# Fitting a nanobody to the strand and helices of a DUF559 protein

An arginine sits on a β-strand at the heart of this site, offering a binder both a backbone to pair with and a charged side chain. It belongs to our target, a DUF559 domain-containing protein from Devosiaceae, and the binder is a 125-residue nanobody. Nothing here was measured: structures and outcomes alike are computed predictions.

Target sequence: MNKVALAQQLRLEQTPPERRFWAMLYTFRQSGWHFRRQAPIGPYIVDFVCKRARVVFEIDGESHFSEAGMAADRIRTQYLESRGYRVIRFTNHEVMTSGDGVYVLVSGILDEAGGTPT

Starting nanobody: DVQLVESGGGLVQAGGSLRLSCAASGFTFSRSIMYWGRQAPGKGREWVSGITSDGSLTAYASSVKGRFTISRDNAKNTLYLQMNNLKPEDTALYYCAKLKDRREIRYGDFDNYYWGQGTQVTVSS

In silico complex, binder last:
């Protein structure tokens, strides 16, 4: 399965935390921010990306907390950073239970990236 | 050097109110997300409230929503927490916090934030 087809399949199979995060992004999307879900970046498919802001948001399940998962996360993050992306990570639990706080952080990250030059 | 200095804590009876302040320096306060966190005796640190750089969006832990109000004064580089209808379970050391300037941020990892020294709030029954 090529990377485009895999990304399309993953968008169809989104988890409840991923659906909640996407729904939370609605207000930002209506304000002119463009996001992609399950987007290919190099050898990886990321949960969410805003290319204008150079930011990736990742919603991590429990497999990411194993030693192997954390090592893979470090390699993935190093690659994304080498491509100029900032990586912001949330757990499934945080997205489902602390949505207000997640929303505030996302808003702040986008504000910093968008700048307020004057 | 980021500096965060909290004040306004004290002893108050249940049902009372307190207003905490956090004086910030060493960074561009007006462009930074700010948070309040707390740590009760024998418990881990938890976040309480957060506010965007311009103050347009606020967030609260479910345990304090409707009772606490976060605000900021960017001209004075000061963060505030108005705490009303205080309960004994609100007894804690209260901290203000600023997100570190890192390429990778894990939202729930407290090492990703600068923290002040804290101000003690004690609520008697």
């Amino acid at each position: 399965m090529n990377k485009v087809a895999l990304a399309q399949q993953l968008r169809l199979e989104q988890t409840p935390p991923e659906r909640r995060f996407w729904a939370m992004l609605y207000t930002f999307r209506q304000s002119g921010w463009h996001f992609r879900r399950q987007a290919p970046i190099g050898p990886y498919i990321v949960d969410f990306v805003c290319k204008r802001a150079r930011v990736v948001f990742e919603i991590d399940g429990e497999s990411h907390f194993s030693e192997a998962g954390m090592a893979a996360d470090r390699i993935r993050t190093q690659y994304l950073e080498s491509r100029g992306y900032r990586v912001i990570r949330f757990t499934n639990h945080e997205v489902m239970t602390s949505g207000d706080g997640v929303y505030v952080l996302v808003s702040g990250i986008l504000d910093e990236a968008g700048g307020t030059p004057t | 050097d980021v500096q965060l200095v909290e004040s306004g804590g004290g002893l108050v009876q249940a049902g009372g109110s307190l207003r905490l302040s956090c004086a910030a320096s060493g960074f561009t306060f007006s462009r930074s997300i700010m948070y309040w966190g707390r740590q009760a005796p024998g418990k881990g640190r938890e976040w309480v409230s957060g506010i965007t750089s311009d103050g347009s969006l606020t967030a609260y832990a479910s345990s304090v929503k409707g009772r606490f109000t976060i605000s900021r004064d960017n001209a004075k580089n000061t963060l505030y927490l108005q705490m009303n209808n205080l309960k004994p379970e609100d007894t804690a050391l209260y901290y203000c916090a600023k997100l570190k300037d890192r390429r990778e941020i894990r939202y729930g990892d407290f090492d990703n934030y600068y923290w002040g020294q804290g101000t003690q709030v004690t609520v008697s029954s």

The nanobody's third binding loop, CDR3, runs alongside that strand, making backbone hydrogen bonds with target V87 and the arginine, R89. CDR1, CDR2 and the framework meet a target helix running from D100 to E112. Each variant is compared with the parent sequence, meaning the best design so far.

## CDR3 along the target strand

The short version for T58→K with E104→F: likely worse binding. Binder position 58 only grazes target V104 either way. Binder E104 forms a salt bridge with target R89, whereas phenylalanine lies against target T77, V87 and R89. The added packing may not repay the lost charge pair, though the two substitutions cannot be separated.

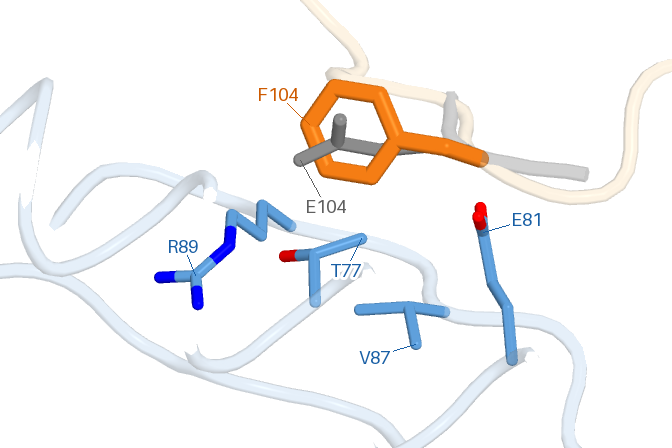
E104→F, with the old side chain in gray, the new one in orange, and target T77, E81, V87 and R89 in blue. These views use one predicted model apiece and draw its polar contacts as dashes; the discussion ignores those that don't recur across predictions.

Against the target, the form with R31→T and R106→V is predicted to perform worse than the parent sequence. Binder R31 only brushes the target, but R106 forms salt bridges with target D60 and D73, which valine cannot make. That is a plausible cost, although the model cannot place this variant reliably.

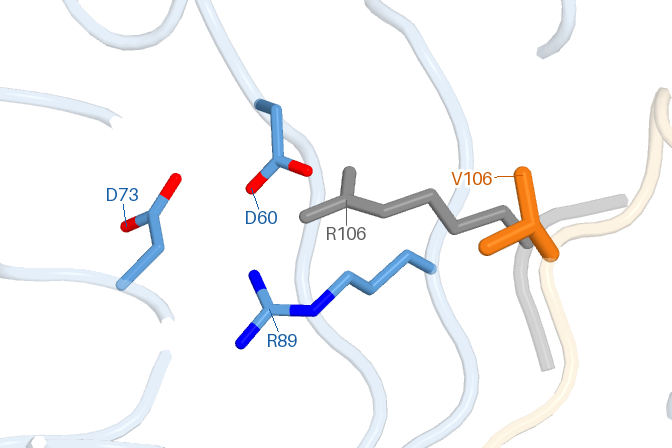
R106→V with target D60, D73 and R89.

Per the model, R103→Y with Y107→F probably leaves recognition of the target intact. Binder Y103 loses arginine's hydrogen bonds to the backbone of target G84 and Y85 but stays paired with V87. Binder F107 still rests against target F90 and L105, suggesting that the tyrosine hydroxyl is dispensable. The parent sequence stays.

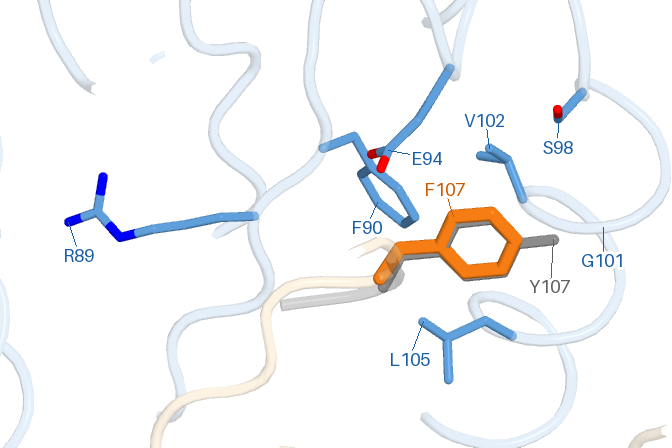
Y107→F amid target R89, F90, E94, G101 and L105.

Versus the parent sequence, the variant with T52→I and Y107→F is probably the stronger binder, and both substitutions carry forward. The ring at binder 107 keeps its contacts. In CDR2, threonine's packing against target V104 gives way to light isoleucine contacts with target V104, S107 and G108. These contacts do not explain the gain.

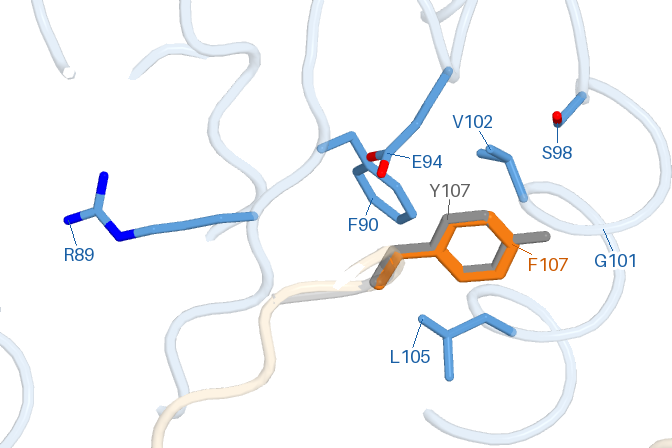
Y107→F with target F90, E94, G101, V102 and L105.

The binder bearing R102→L is expected to perform like the parent sequence, which is retained. Both residues hydrogen-bond to target R86 through the backbone, so this side-chain swap may matter little.

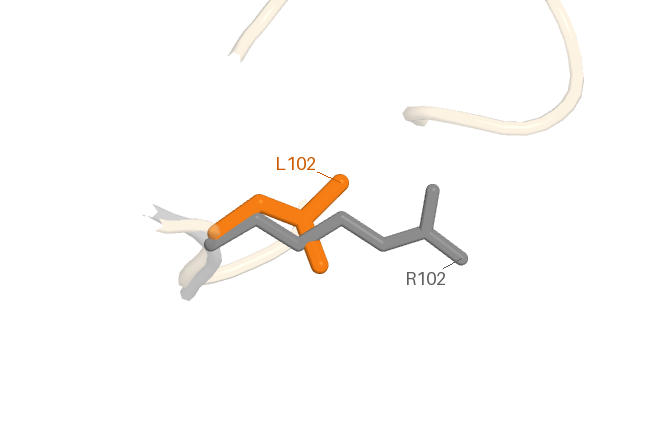
R102→L, with no target residue close enough to draw.

The short version for R31→Y with I105→Y: likely far worse binding. Binder R31 only skims target E112, while I105 pairs with target V87 and R89 and nestles against I88. A bulky tyrosine might disrupt that pairing, but the variant has no dependable modelled position to confirm it.

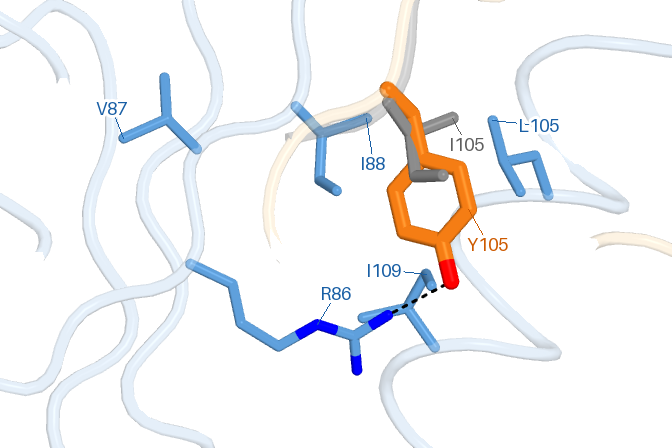
I105→Y with target R86, V87, I88, L105 and I109.

Against the target, the form with R103→Y and E104→N is predicted to fare worse than the parent sequence. Binder Y103 lies against target E81, Y85 and R86 but loses a hydrogen bond to E81, while binder K100 gains a backbone bond to target R86. Asparagine reduces the salt bridge with target R89 to a hydrogen bond. Since Y103 appeared in a neutral variant earlier, the lost negative charge is the likelier cause.

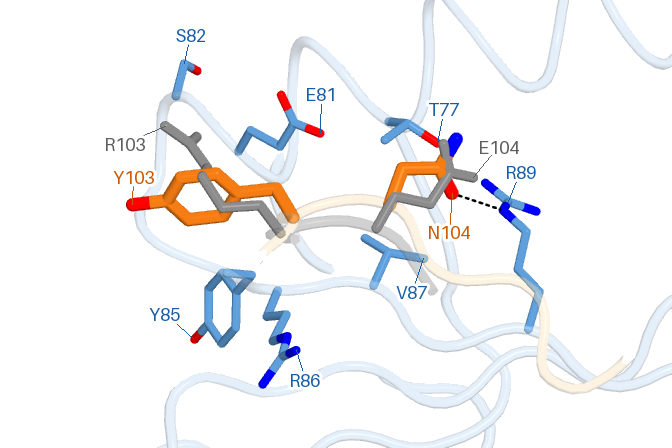
R103→Y and E104→N with target T77, E81, Y85, R86, V87 and R89.

## The flanking helices and the loops that meet them

Per the model, I52→R with R103→T probably enhances recognition of the target. Where isoleucine made only glancing contact, binder R52 forms a salt bridge with target D111 and a hydrogen bond with S107. Binder T103 keeps the strand pairing and hydrogen-bonds to target E81, whose backbone the arginine had bonded to. Either could help, and both join the parent sequence.

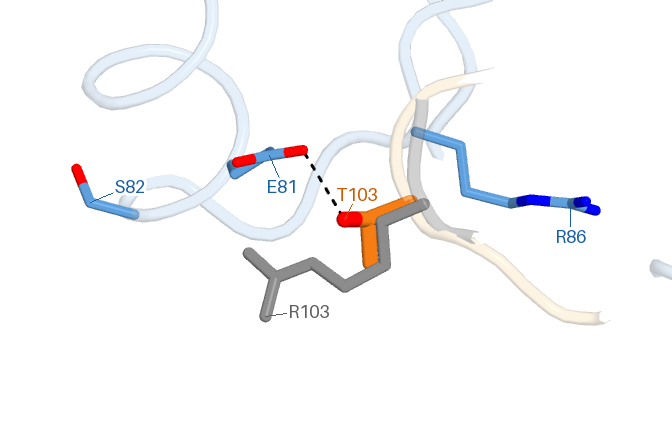
R103→T with target E81, S82 and R86.

Versus the parent sequence, the I33→V variant is predicted to be the stronger binder, so it is kept. This CDR1 side chain shifts from target L105 to V104 and G108, while binder R52 trades its hydrogen bond with target S107 for packing. Being one carbon smaller may let valine settle more comfortably against the helix.

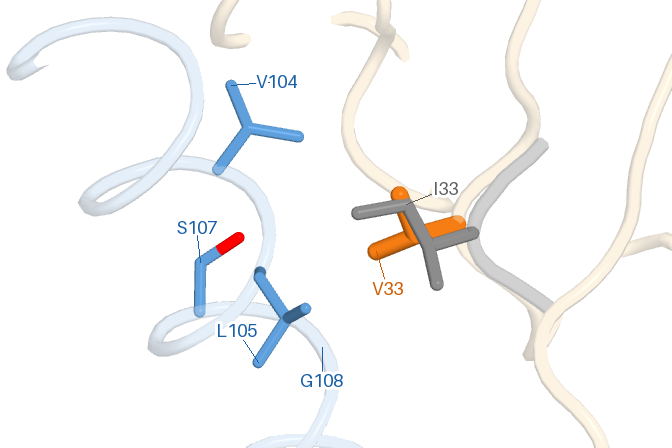
I33→V with target V104, L105, S107 and G108.

The binder bearing S32→Y and R102→L is expected to outperform the parent sequence, and replaces it. Binder S32 had no stable target contact, but tyrosine reaches target E112, although binder D101 now also sits near that like charge. Binder L102 keeps the backbone bond to target R86. Because R102→L alone was neutral earlier, the new aromatic contact is the likelier source of the gain.

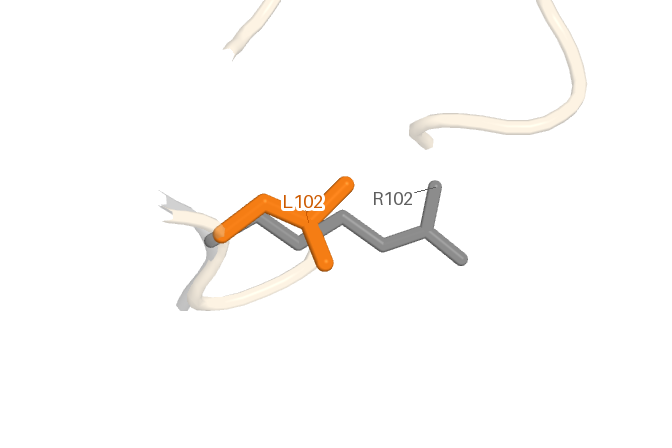
R102→L, with no target residue near enough to show.

The short version for R52→K with L102→R: likely far worse binding. Lysine still touches target S107 but loses the salt bridge to D111, while binder 102 keeps its backbone bond. Arginine and leucine were interchangeable at 102 in an earlier parent, which suggests that position 52 needs arginine's reach and forked tip as well as its charge.

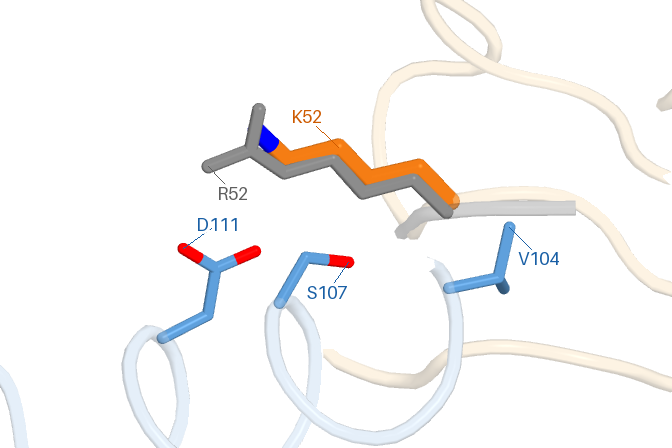
R52→K with target V104, S107 and D111.

## Around target R89 and the ends of the paired strand

Against the target, the form with E104→D and G108→A is predicted to do worse than the parent sequence. The shorter aspartate keeps the salt bridge with target R89 but loses the hydrogen bond that binder E104 now makes to target T77. Alanine loses glycine's backbone bond to target E94. Either loss could be responsible.

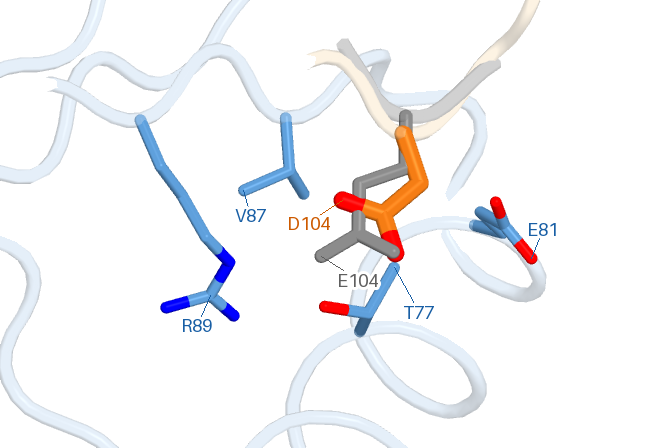
E104→D with target T77, E81, V87 and R89.

Per the model, L99→G with E104→I probably impairs recognition severely, and no reliable binding arrangement emerges. Glycine removes the side chain that lay against target L105, and isoleucine cannot reproduce glutamate's polar contacts with target T77 and R89. Both may contribute.

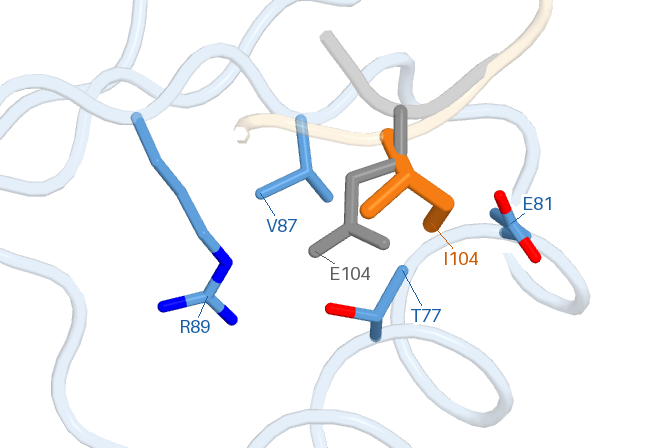
E104→I, laid onto the parent's pose, with target T77, E81, V87 and R89.

Versus the parent sequence, the variant with L102→G and T103→R is predicted to be much the weaker binder. The backbone bonds to target R86 and V87 survive, but threonine's hydrogen bond to target E81 disappears. Glycine may also loosen the loop, as the contacts alone hardly explain so large a drop.

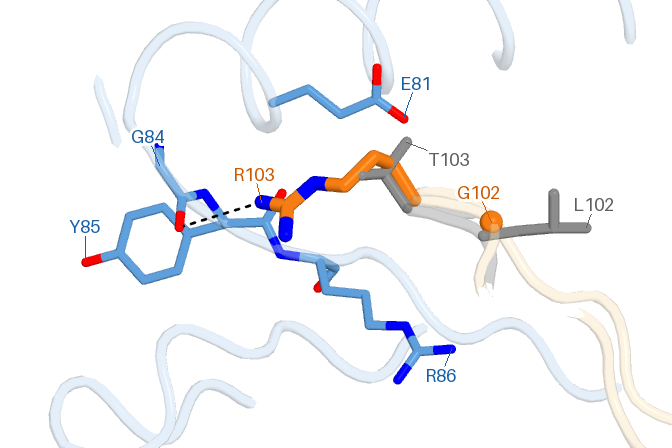
T103→R and L102→G with target E81, G84, Y85 and R86.

The binder bearing R52→K and I105→Y is expected to fall far short of the parent sequence, and the model cannot place it with confidence. It replaces both the arginine that bridges to target D111 and the isoleucine that fits against target I88. Each substitution appeared in another far worse variant, but neither is tested alone.

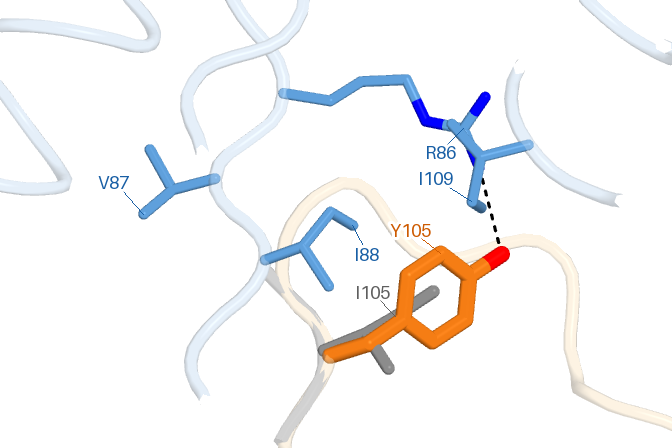
I105→Y with target R86, V87, I88 and I109.

## The interface as a whole

The best design carries S32→Y, I33→V, T52→R, R102→L, R103→T and Y107→F. It is predicted to bind far better than the starting nanobody, with a confidently modelled interface.

Final nanobody: DVQLVESGGGLVQAGGSLRLSCAASGFTFSRYVMYWGRQAPGKGREWVSGIRSDGSLTAYASSVKGRFTISRDNAKNTLYLQMNNLKPEDTALYYCAKLKDLTEIRFGDFDNYYWGQGTQVTVSS

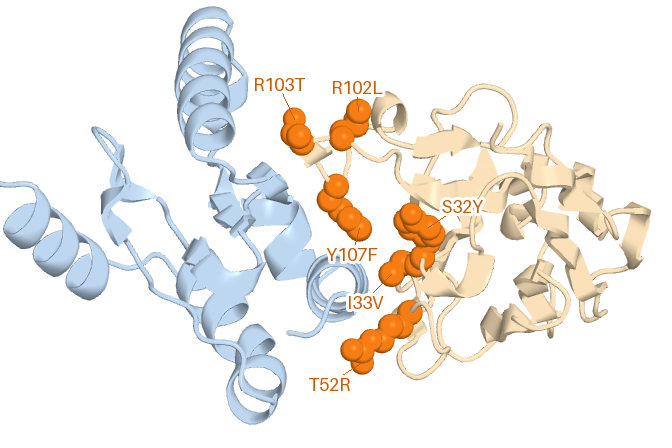
The final complex, with the target in pale blue, the binder in pale orange and side chains that differ from the start as orange spheres.

The predictions favor a CDR3 that pairs its backbone with target V87 and R89 through binder positions 103, 105 and 107. Along that stretch, they favor a small polar T103 for target E81, glutamate at 104 for target T77 and R89, and a compact hydrophobic I105 for target I88. Binder R106 answers target D60, an aromatic ring at 107 covers target F90 and L105, and binder G108 bonds to target E94.

On the helix, the favored binder has Y32 against target E112, a small hydrophobic V33 against target V104, L99 against target L105, and R52 reaching target D111. Framework K65, never varied, adds a salt bridge to target D100.

The predictions discourage replacing binder E104 or R106, and introducing tyrosine at 105, lysine at 52, glycine at 99 or 102, or alanine at 108. All of these warnings come from paired substitutions, so the best supported are the recurring ones: keep E104, I105 and R52.